# Reshaping a nanobody against a Sphingomonadaceae response regulator

The target, a Sphingomonadaceae response regulator or one domain of it: MSIERVLIVEDEPLIAMMLEDFLEMLGKQLAGTCDTVQSALATIADERPDAAILDINLSGGEKSWAVADALAAAGIPFVLSSGGDEVTDGHADRPRLTKPYTMDGVEKALAALDT

The starting nanobody, numbered sequentially rather than by an antibody scheme: QVQLVESGGGSAQPGGSLRLSCAVSGSTFGIYEMGWFRQAPGKQRELVARINRIDNSINYADSVKGRFTISRDNGWNTVYLQSNSLKPEDSAVYYCNVERRLLLLGITEDYWGQGTQVTVSS

This is the structural model for those sequences.
Amino acid sequence: MSIERVLIVEDEPLIAMMLEDFLEMLGKQLAGTCDTVQSALATIADERPDAAILDINLSGGEKSWAVADALAAAGIPFVLSSGGDEVTDGHADRPRLTKPYTMDGVEKALAALDT
Amino acid sequence: QVQLVESGGGSAQPGGSLRLSCAVSGSTFGIYEMGWFRQAPGKQRELVARINRIDNSINYADSVKGRFTISRDNGWNTVYLQSNSLKPEDSAVYYCNVERRLLLLGITEDYWGQGTQVTVSS
């Protein structure tokens, strides 16, 4: 199935807005943009995204691994966004996206989720 | 296409309260700023309150400071205006405003709701 409804989990507002721009230009829909674990978990339940772009590090030192676990449990594919050096907590084989983002990088990362 | 639907307007007594809501639907990409403006008969539309997504800064008109509170949900799909200690001079049509920015293209778009009437009896 093609990826159409994407969840963004990102706590930096300008980065989140750039990802939203990329998704719009790629013809995707936004399931939501969340900056906390709690809001991301609620959005997974309520909006049922078919993919996610998940930043590993959120504000306040919070890691997004609970969101990764929920996405995996729901069978929702996702891309991990990182600064490079990660402890993946069982998600080492997920596609990666490194900052600064480009449209080509986002497109390729999402394409890796399709098959 | 962003669509804005205001609710919560109506009549109040002086000193009363109303809570306005603005639901954002359609394409919610690139929301940069949300706010409330108002227009009384014969007057220009004026800012009431505005909240910025980038730094979470809030601006209030001097006439409402301490009485009105702007807030939003975590997903920027709804903006609220809690309007306390209402006065007859607060009577106006209240408009929701959303500023959308396409950062990669450098384009700014403004969207307005149809307005909701707030009437405070004198």

The site centered on a helical stretch of the target, where hydrophobic Pro13, Leu14, Met17 and Phe22 lay beside acidic Glu20, Asp21 and Glu24. Nearby, the target's Lys28 to Leu30 formed a loop. Every structure and every effect on binding here was computed, not measured. Each mutant was built on, and compared with, the best design so far, which we'll call the template.

## G30K/Y32F/I54L/L104M

We began in all three CDRs. The backbones of the binder's Gly30 and Leu104 hydrogen-bonded to the target's Glu20 and Asp21, while Tyr32 rested on target Met17 and Ile54 on Pro13 and Leu14. Incorporating these substitutions was predicted to reduce affinity sharply, so the template stayed. No reliable pose emerged, leaving the cause open.

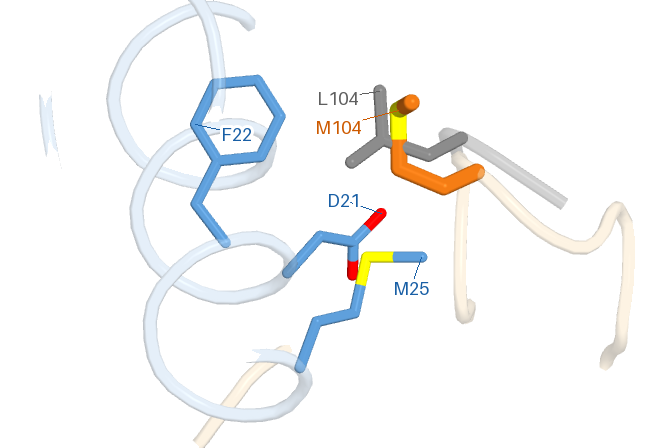
L104M near target Asp21, Phe22 and Met25, with the old side chain gray, the new one orange and target residues blue. Only one of the repeated predictions is pictured each time, with dashes for its possible hydrogen bonds; the text follows the consensus of the predictions, so the two can differ.

## T28H/G30L/R53W/L104Q

Besides Gly30 and Leu104, this mutant changed the binder's peripheral Thr28 and its Arg53, which lay against target Met17 and formed a salt bridge with Glu20. What we got was a steep decline in predicted binding, with no trustworthy pose. Tryptophan cannot supply arginine's charge, which may have contributed.

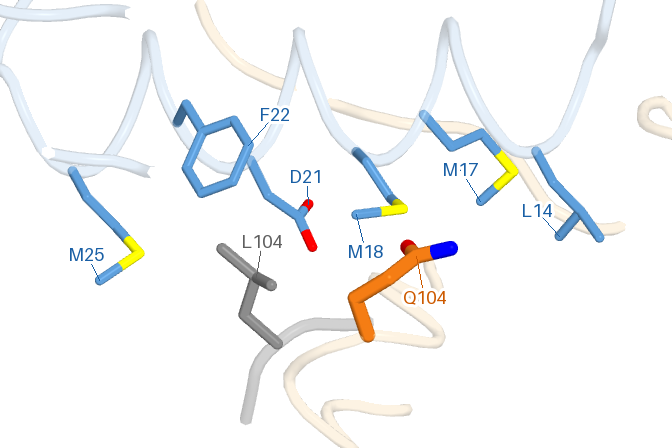
L104Q, laid onto the template's pose, near target Asp21, Phe22 and Met25.

## R53L/I54F/L102I/L103V

Here CDR2's Arg53 and Ile54 changed along with two CDR3 leucines. Leu102 leaned on target Glu24, and Leu103 covered Met17 while its backbone bonded to Asp21. The mutant was predicted to associate far less readily than the template and could not be placed with confidence. Again, the lost positive charge opposite Glu20 was one suspect.

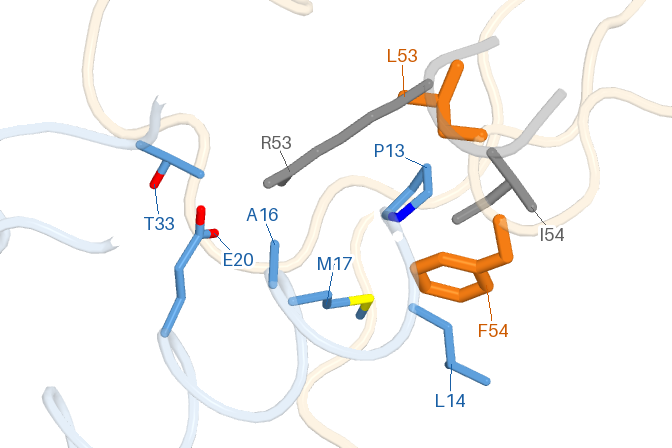
I54F and R53L near target Pro13, Leu14, Met17 and Glu20.

## F29W/I31Y/R100D/L103Y

The binder's Phe29 nestled among target Glu20, Leu23, Glu24 and the neighboring loop. Ile31 only grazed the target, Arg100 paired with Glu24, and Leu103 sat on Met17. With these substitutions, predicted engagement was badly impaired and the pose uncertain. Aspartate facing a glutamate could have turned attraction into repulsion, though the added bulk might also have mattered.

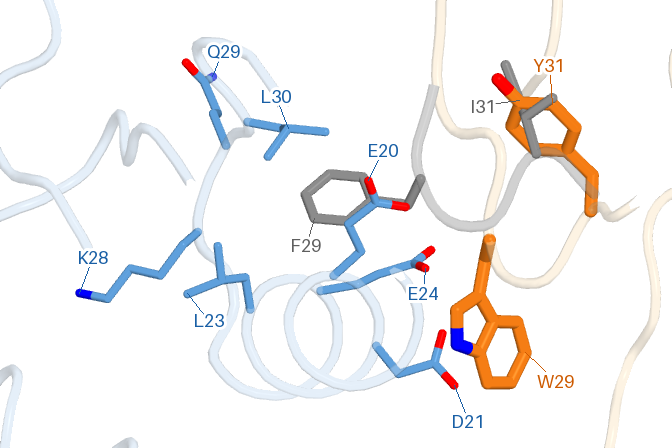
F29W and I31Y, laid onto the template's pose, near target Glu20, Leu23, Glu24 and Leu30.

## Y32W/L102Y/L103S

The binder's Tyr32 and Leu103 shared target Met17, and Leu102 touched Glu24. The sequence containing these substitutions bound much more loosely in the prediction, without a dependable pose. Serine is small and polar, so it may have left the methionine poorly covered.

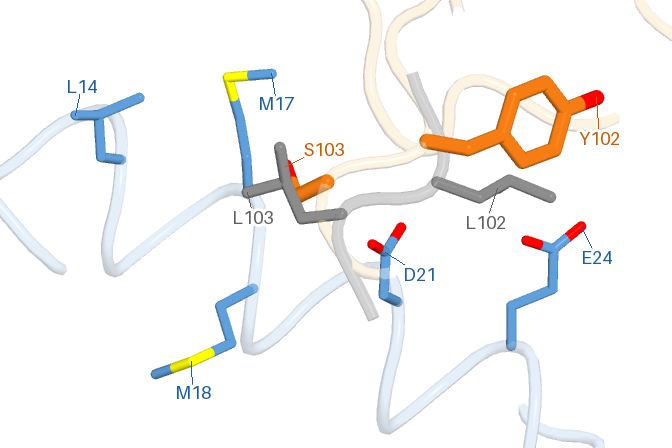
L103S and L102Y near target Leu14, Met17, Asp21 and Glu24.

## Y32L/R53V/R101N/L103N

The binder's Tyr32, Arg53 and Leu103 all touched target Met17, while Arg101 merely brushed it. Incorporating this set was predicted to cut affinity severely, and the starting design remained the template. With no credible pose, we could only suspect the disturbed packing around Met17 and the removal of positive charge near an acidic surface.

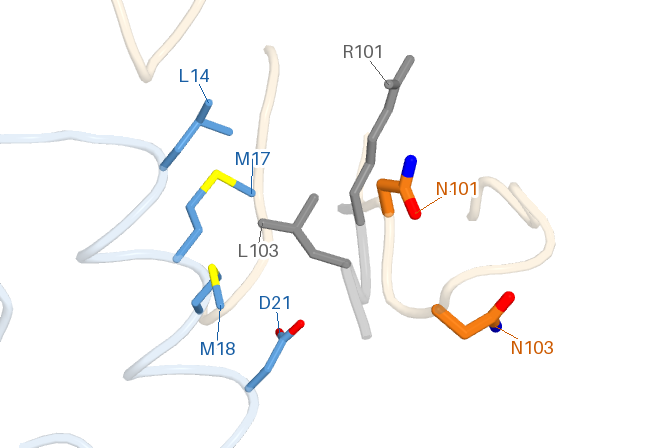
L103N and R101N, laid onto the template's pose, near target Met17 and Asp21.

## F29Y/G30S/L102R/L103F

In CDR1, Phe29 lay between the target's helix and loop, and Gly30 offered Glu20 only its backbone. In CDR3, Leu102 faced target Glu24 and Leu103 faced Met17. Introducing these substitutions gave an improvement in predicted binding, and the mutant became the template.

Tyr29 now hydrogen-bonded to the backbone of target Lys28. Ser30 kept the Glu20 bond and added a hydrogen bond to Asp21 and contact with Met17. Arg102 formed a salt bridge with Glu24, and Phe103 reached Leu14. Elsewhere, the binder's Arg100 gained a bridge to Asp21, while Leu104 lost its hold on Asp21 and Met25. Better pairing with the acids plausibly helped, but no single substitution could take the credit.

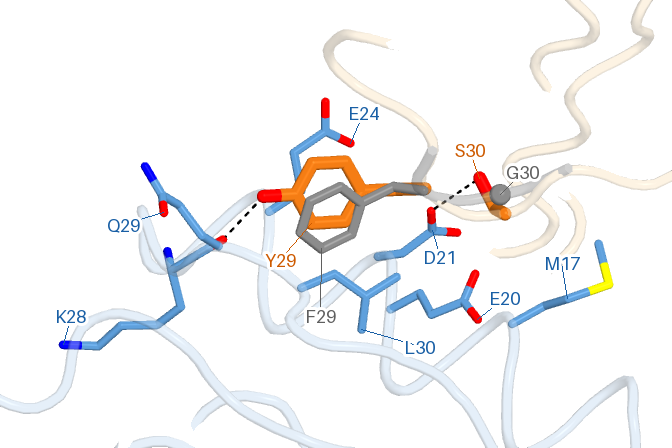
F29Y and G30S near target Met17, Glu20, Asp21 and Lys28.

## R100K/R101V/R102W

CDR3 now held three consecutive arginines. Arg100 bridged to target Asp21 and Glu24, Arg102 bridged to Glu24, and Arg101 hardly made contact. This mutant was predicted to associate much less readily, had no convincing pose, and was dropped. A lone lysine may have been too little charge for those acids, or tryptophan too bulky.

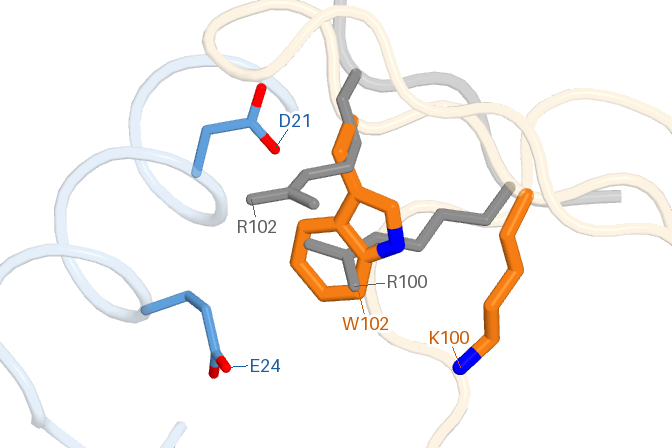
R102W and R100K near target Asp21 and Glu24.

## Y32N/I54L/N56R/R101I

The binder's Tyr32 touched target Met17 and Ile54 touched Leu14. Asn56 had no lasting contact, and Arg101 very little. When the binder took on these substitutions, its predicted engagement was enhanced, and they all entered the template.

Leu54 spread across target Pro13, Leu14 and Met17, while Arg56 reached Pro13 and hydrogen-bonded to the backbone of Asp11. Asn32 still touched Met17, and Ile101 made no regular contact. Target Asp21 traded its bonds with Ser30 and Arg100 for bonds with Arg102 and the Phe103 backbone. The wider CDR2 footprint was a likely contributor. Notice that I54L had also been in the first mutant, so a group's result need not describe each member.

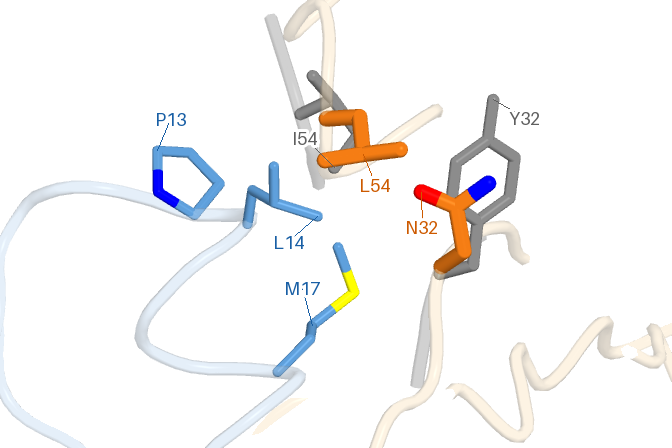
I54L and Y32N near target Pro13, Leu14 and Met17.

## T28S/R53H/L54A/R100A

The binder's Thr28 was marginal, but Arg53 and Arg100 paired with target Glu20 and Glu24, and Leu54 covered the hydrophobic patch. The sequence containing these substitutions was modelled as binding far more loosely, with no secure pose. Histidine is mostly neutral and alanine very short, so both charge pairing and packing probably suffered.

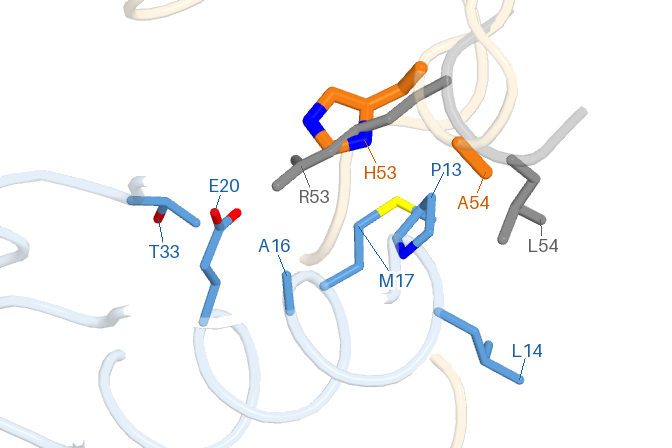
R53H and L54A, laid onto the template's pose, near target Pro13, Leu14, Met17 and Glu20.

## Y29F/S30N/R102H/F103L

The binder's Tyr29 bonded to the backbone of target Lys28, Ser30 touched Met17, Arg102 bridged to Asp21 and Glu24, and Phe103 spanned Leu14, Met17, Met18 and Asp21. Incorporating these substitutions was predicted to reduce affinity, so the template stood.

Phe29, lacking a hydroxyl, lost the Lys28 bond, and His102 only skimmed the acids. Asn30 gave up Met17 but bonded to Asp21, and Leu103 kept the hydrophobic contacts. The missing polar links at 29 and 102 seemed the likeliest cost.

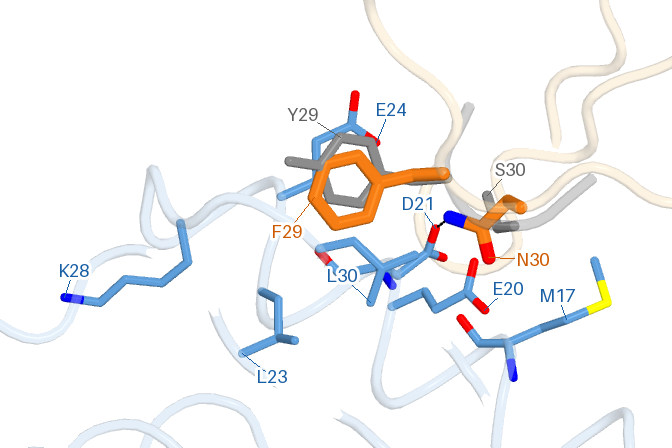
Y29F and S30N near target Met17, Glu20, Asp21 and Lys28.

## S30L/R53F/F103L/L104T

The binder's Ser30 and Arg53 both engaged target Met17 and Glu20. Phe103 lay over Leu14, Met17 and Met18, and Leu104 over Phe22 and Met25. This time we got a large decline in predicted binding and an unresolved pose. Losing the Glu20 salt bridge, crowding position 30 or shrinking 104 could each have contributed.

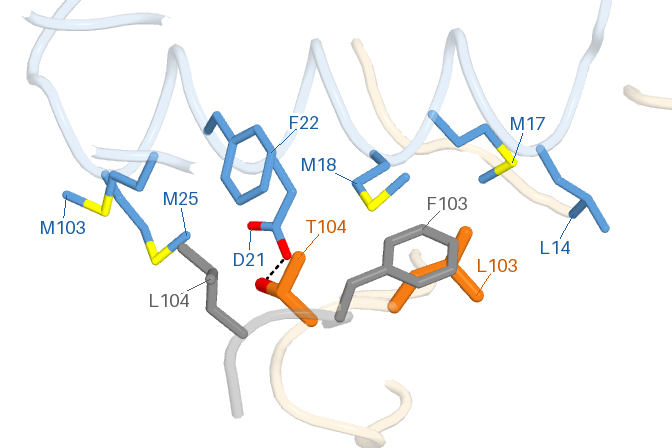
L104T and F103L near target Leu14, Met17, Met18, Phe22 and Met25.

## S27T/Y29R/R53Q/F103Y

The binder's Ser27 just grazed target Glu24, Tyr29 held the loop, Arg53 paired with Glu20, and Phe103 covered the hydrophobic patch. The mutant was predicted to associate far less readily than the template.

The pose shifted. Arg29 bridged to target Asp21 and Glu24, but Gln53 touched only Pro13, Tyr103 lost Met18, and Thr27 had no stable contact. Arg56 also let go of Asp11, and Arg100 of Glu24. New salt bridges apparently could not make up for the links they accompanied out of place.

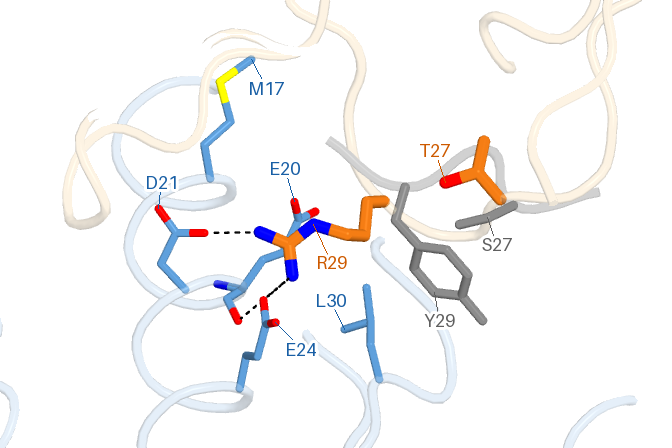
Y29R and S27T, with the template laid onto the new pose, near target Glu20, Asp21, Glu24 and Leu30.

## Y29F/R56N/R102F/L104I

The binder's Tyr29 and Arg56 bonded to the target backbone at Lys28 and Asp11. Arg102 paired with Asp21 and Glu24, and Leu104 touched Phe22 and Met25. With these substitutions, predicted engagement was heavily impaired, and the template was kept.

Ile104 preserved the leucine's contacts, but Phe29 and Asn56 lost their backbone partners, and Phe102 lay against the acids without pairing with them. Nonpolar contact seemed a poor replacement for those polar links.

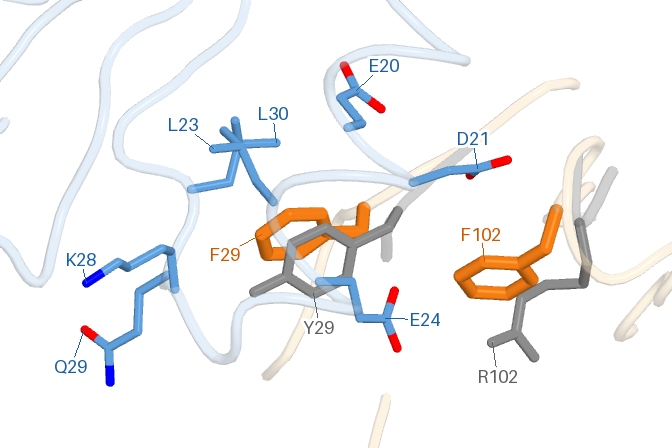
Y29F and R102F near target Asp21, Glu24, Lys28 and Leu30.

## T28A/F103V/G106P

The binder's Thr28 lightly touched target Glu20, Phe103 spanned Leu14, Met17, Met18 and Asp21, and Gly106 had no consistent contact. The sequence containing these substitutions was predicted to bind more tightly and became the template.

Val103 kept the hydrophobic contacts and the backbone bond to Asp21, so a ring was evidently unnecessary. Ala28 stayed marginal and Pro106 stayed off the target. The binder's Ser27 gained a hydrogen bond to the backbone of target Leu30, and Ser30 regained Asp21, although Arg102 and Leu104 lost their bonds to that aspartate. Proline may have stiffened CDR3, but the contacts did not clearly explain the gain.

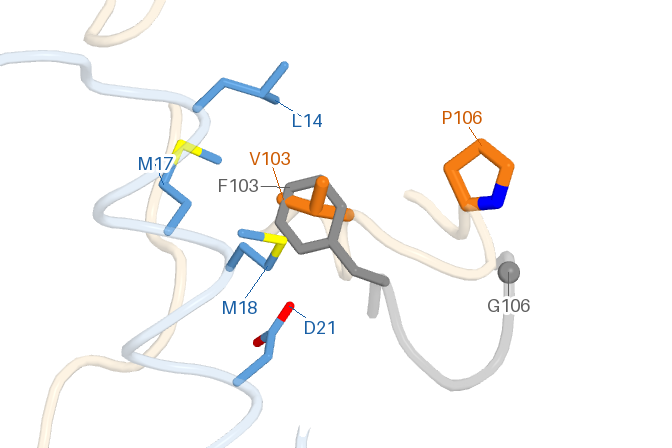
F103V and G106P near target Leu14, Met17, Met18 and Asp21.

## S27Y/Y29N/S30N/R53M

The binder's Ser27 and Tyr29 now both bonded to the target's loop backbone, Ser30 to Glu20 and Asp21, and Arg53 to Glu20. Incorporating these substitutions was predicted to lower affinity greatly, leaving no reliable pose. Changing the reach of the CDR1 side chains while removing Arg53's charge may have undone that network.

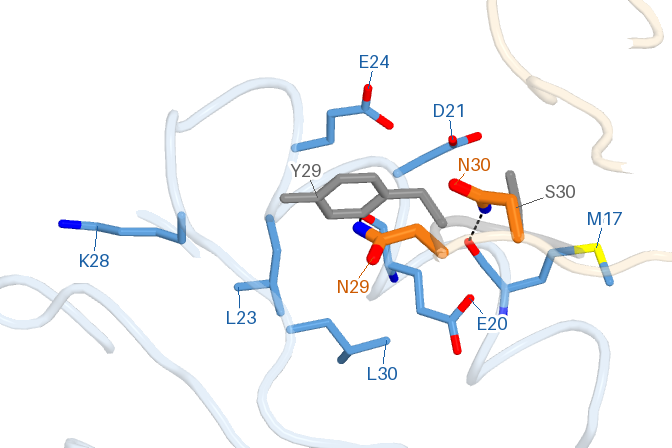
Y29N and S30N near target Glu20, Asp21, Lys28 and Leu30.

## A28V/Y29F/S30I/L54M

The binder's Ala28 sat at the rim, Tyr29 and Ser30 bonded to target Lys28 and Asp21, and Leu54 covered Pro13, Leu14 and Met17. What we got was another steep decline in predicted binding, so the template remained. The pose was uncertain, but both CDR1 side chains had lost the hydroxyls that could make those bonds.

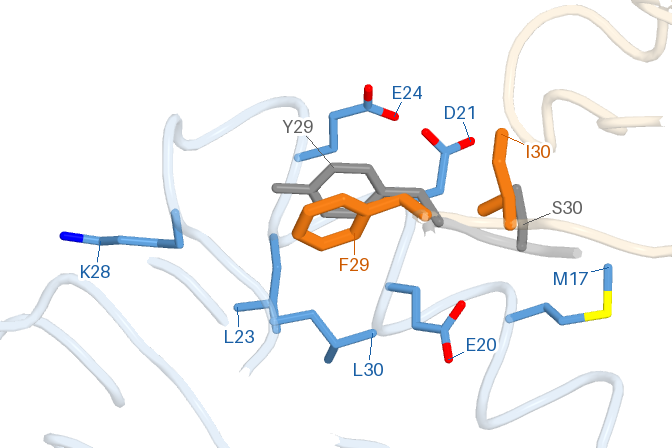
Y29F and S30I near target Met17, Glu20, Asp21 and Lys28.

## What this target wanted from a binder

The best design combined T28A/F29Y/G30S/Y32N/I54L/N56R/R101I/L102R/L103V/G106P. It was predicted to bind far better than the start, with a confidently modelled interface.

Its sequence: QVQLVESGGGSAQPGGSLRLSCAVSGSAYSINEMGWFRQAPGKQRELVARINRLDRSINYADSVKGRFTISRDNGWNTVYLQSNSLKPEDSAVYYCNVERIRVLLPITEDYWGQGTQVTVSS

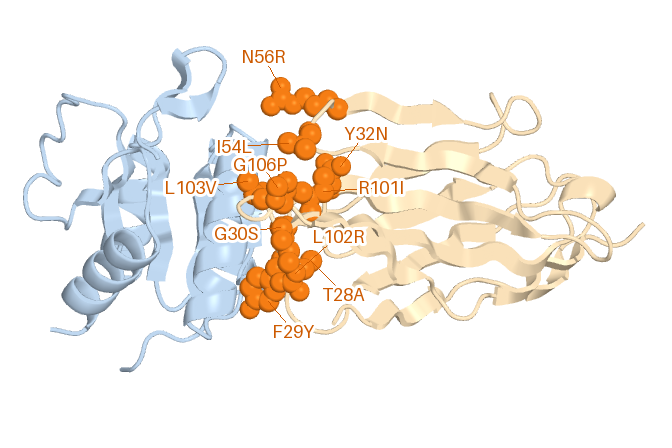
The final complex, with the target pale blue, the binder pale orange and side chains that differ from the start as orange spheres.

The predictions favored positive charge opposite the acidic helix: binder Arg53 for target Glu20, and Arg100 and Arg102 for the Asp21 and Glu24 pair. Every mutant that replaced one of these arginines fared worse, although always alongside other substitutions.

They also favored hydrophobic cover, with binder Leu54 over target Pro13, Leu14 and Met17, valine or another nonpolar residue at 103 over Leu14, Met17 and Met18, and Leu104 against Phe22. Hydrogen bonds completed the interface. The binder's Ser27 and Tyr29 held the backbone of the target's loop, its small Ser30 met Glu20 and Asp21, and Arg56 reached the backbone of Asp11.

On these predictions, the things to avoid were neutralizing or reversing those arginines, removing the Tyr29 hydroxyl, putting bulk at 30, making 103 polar and replacing Leu104, bearing in mind that none was tested alone.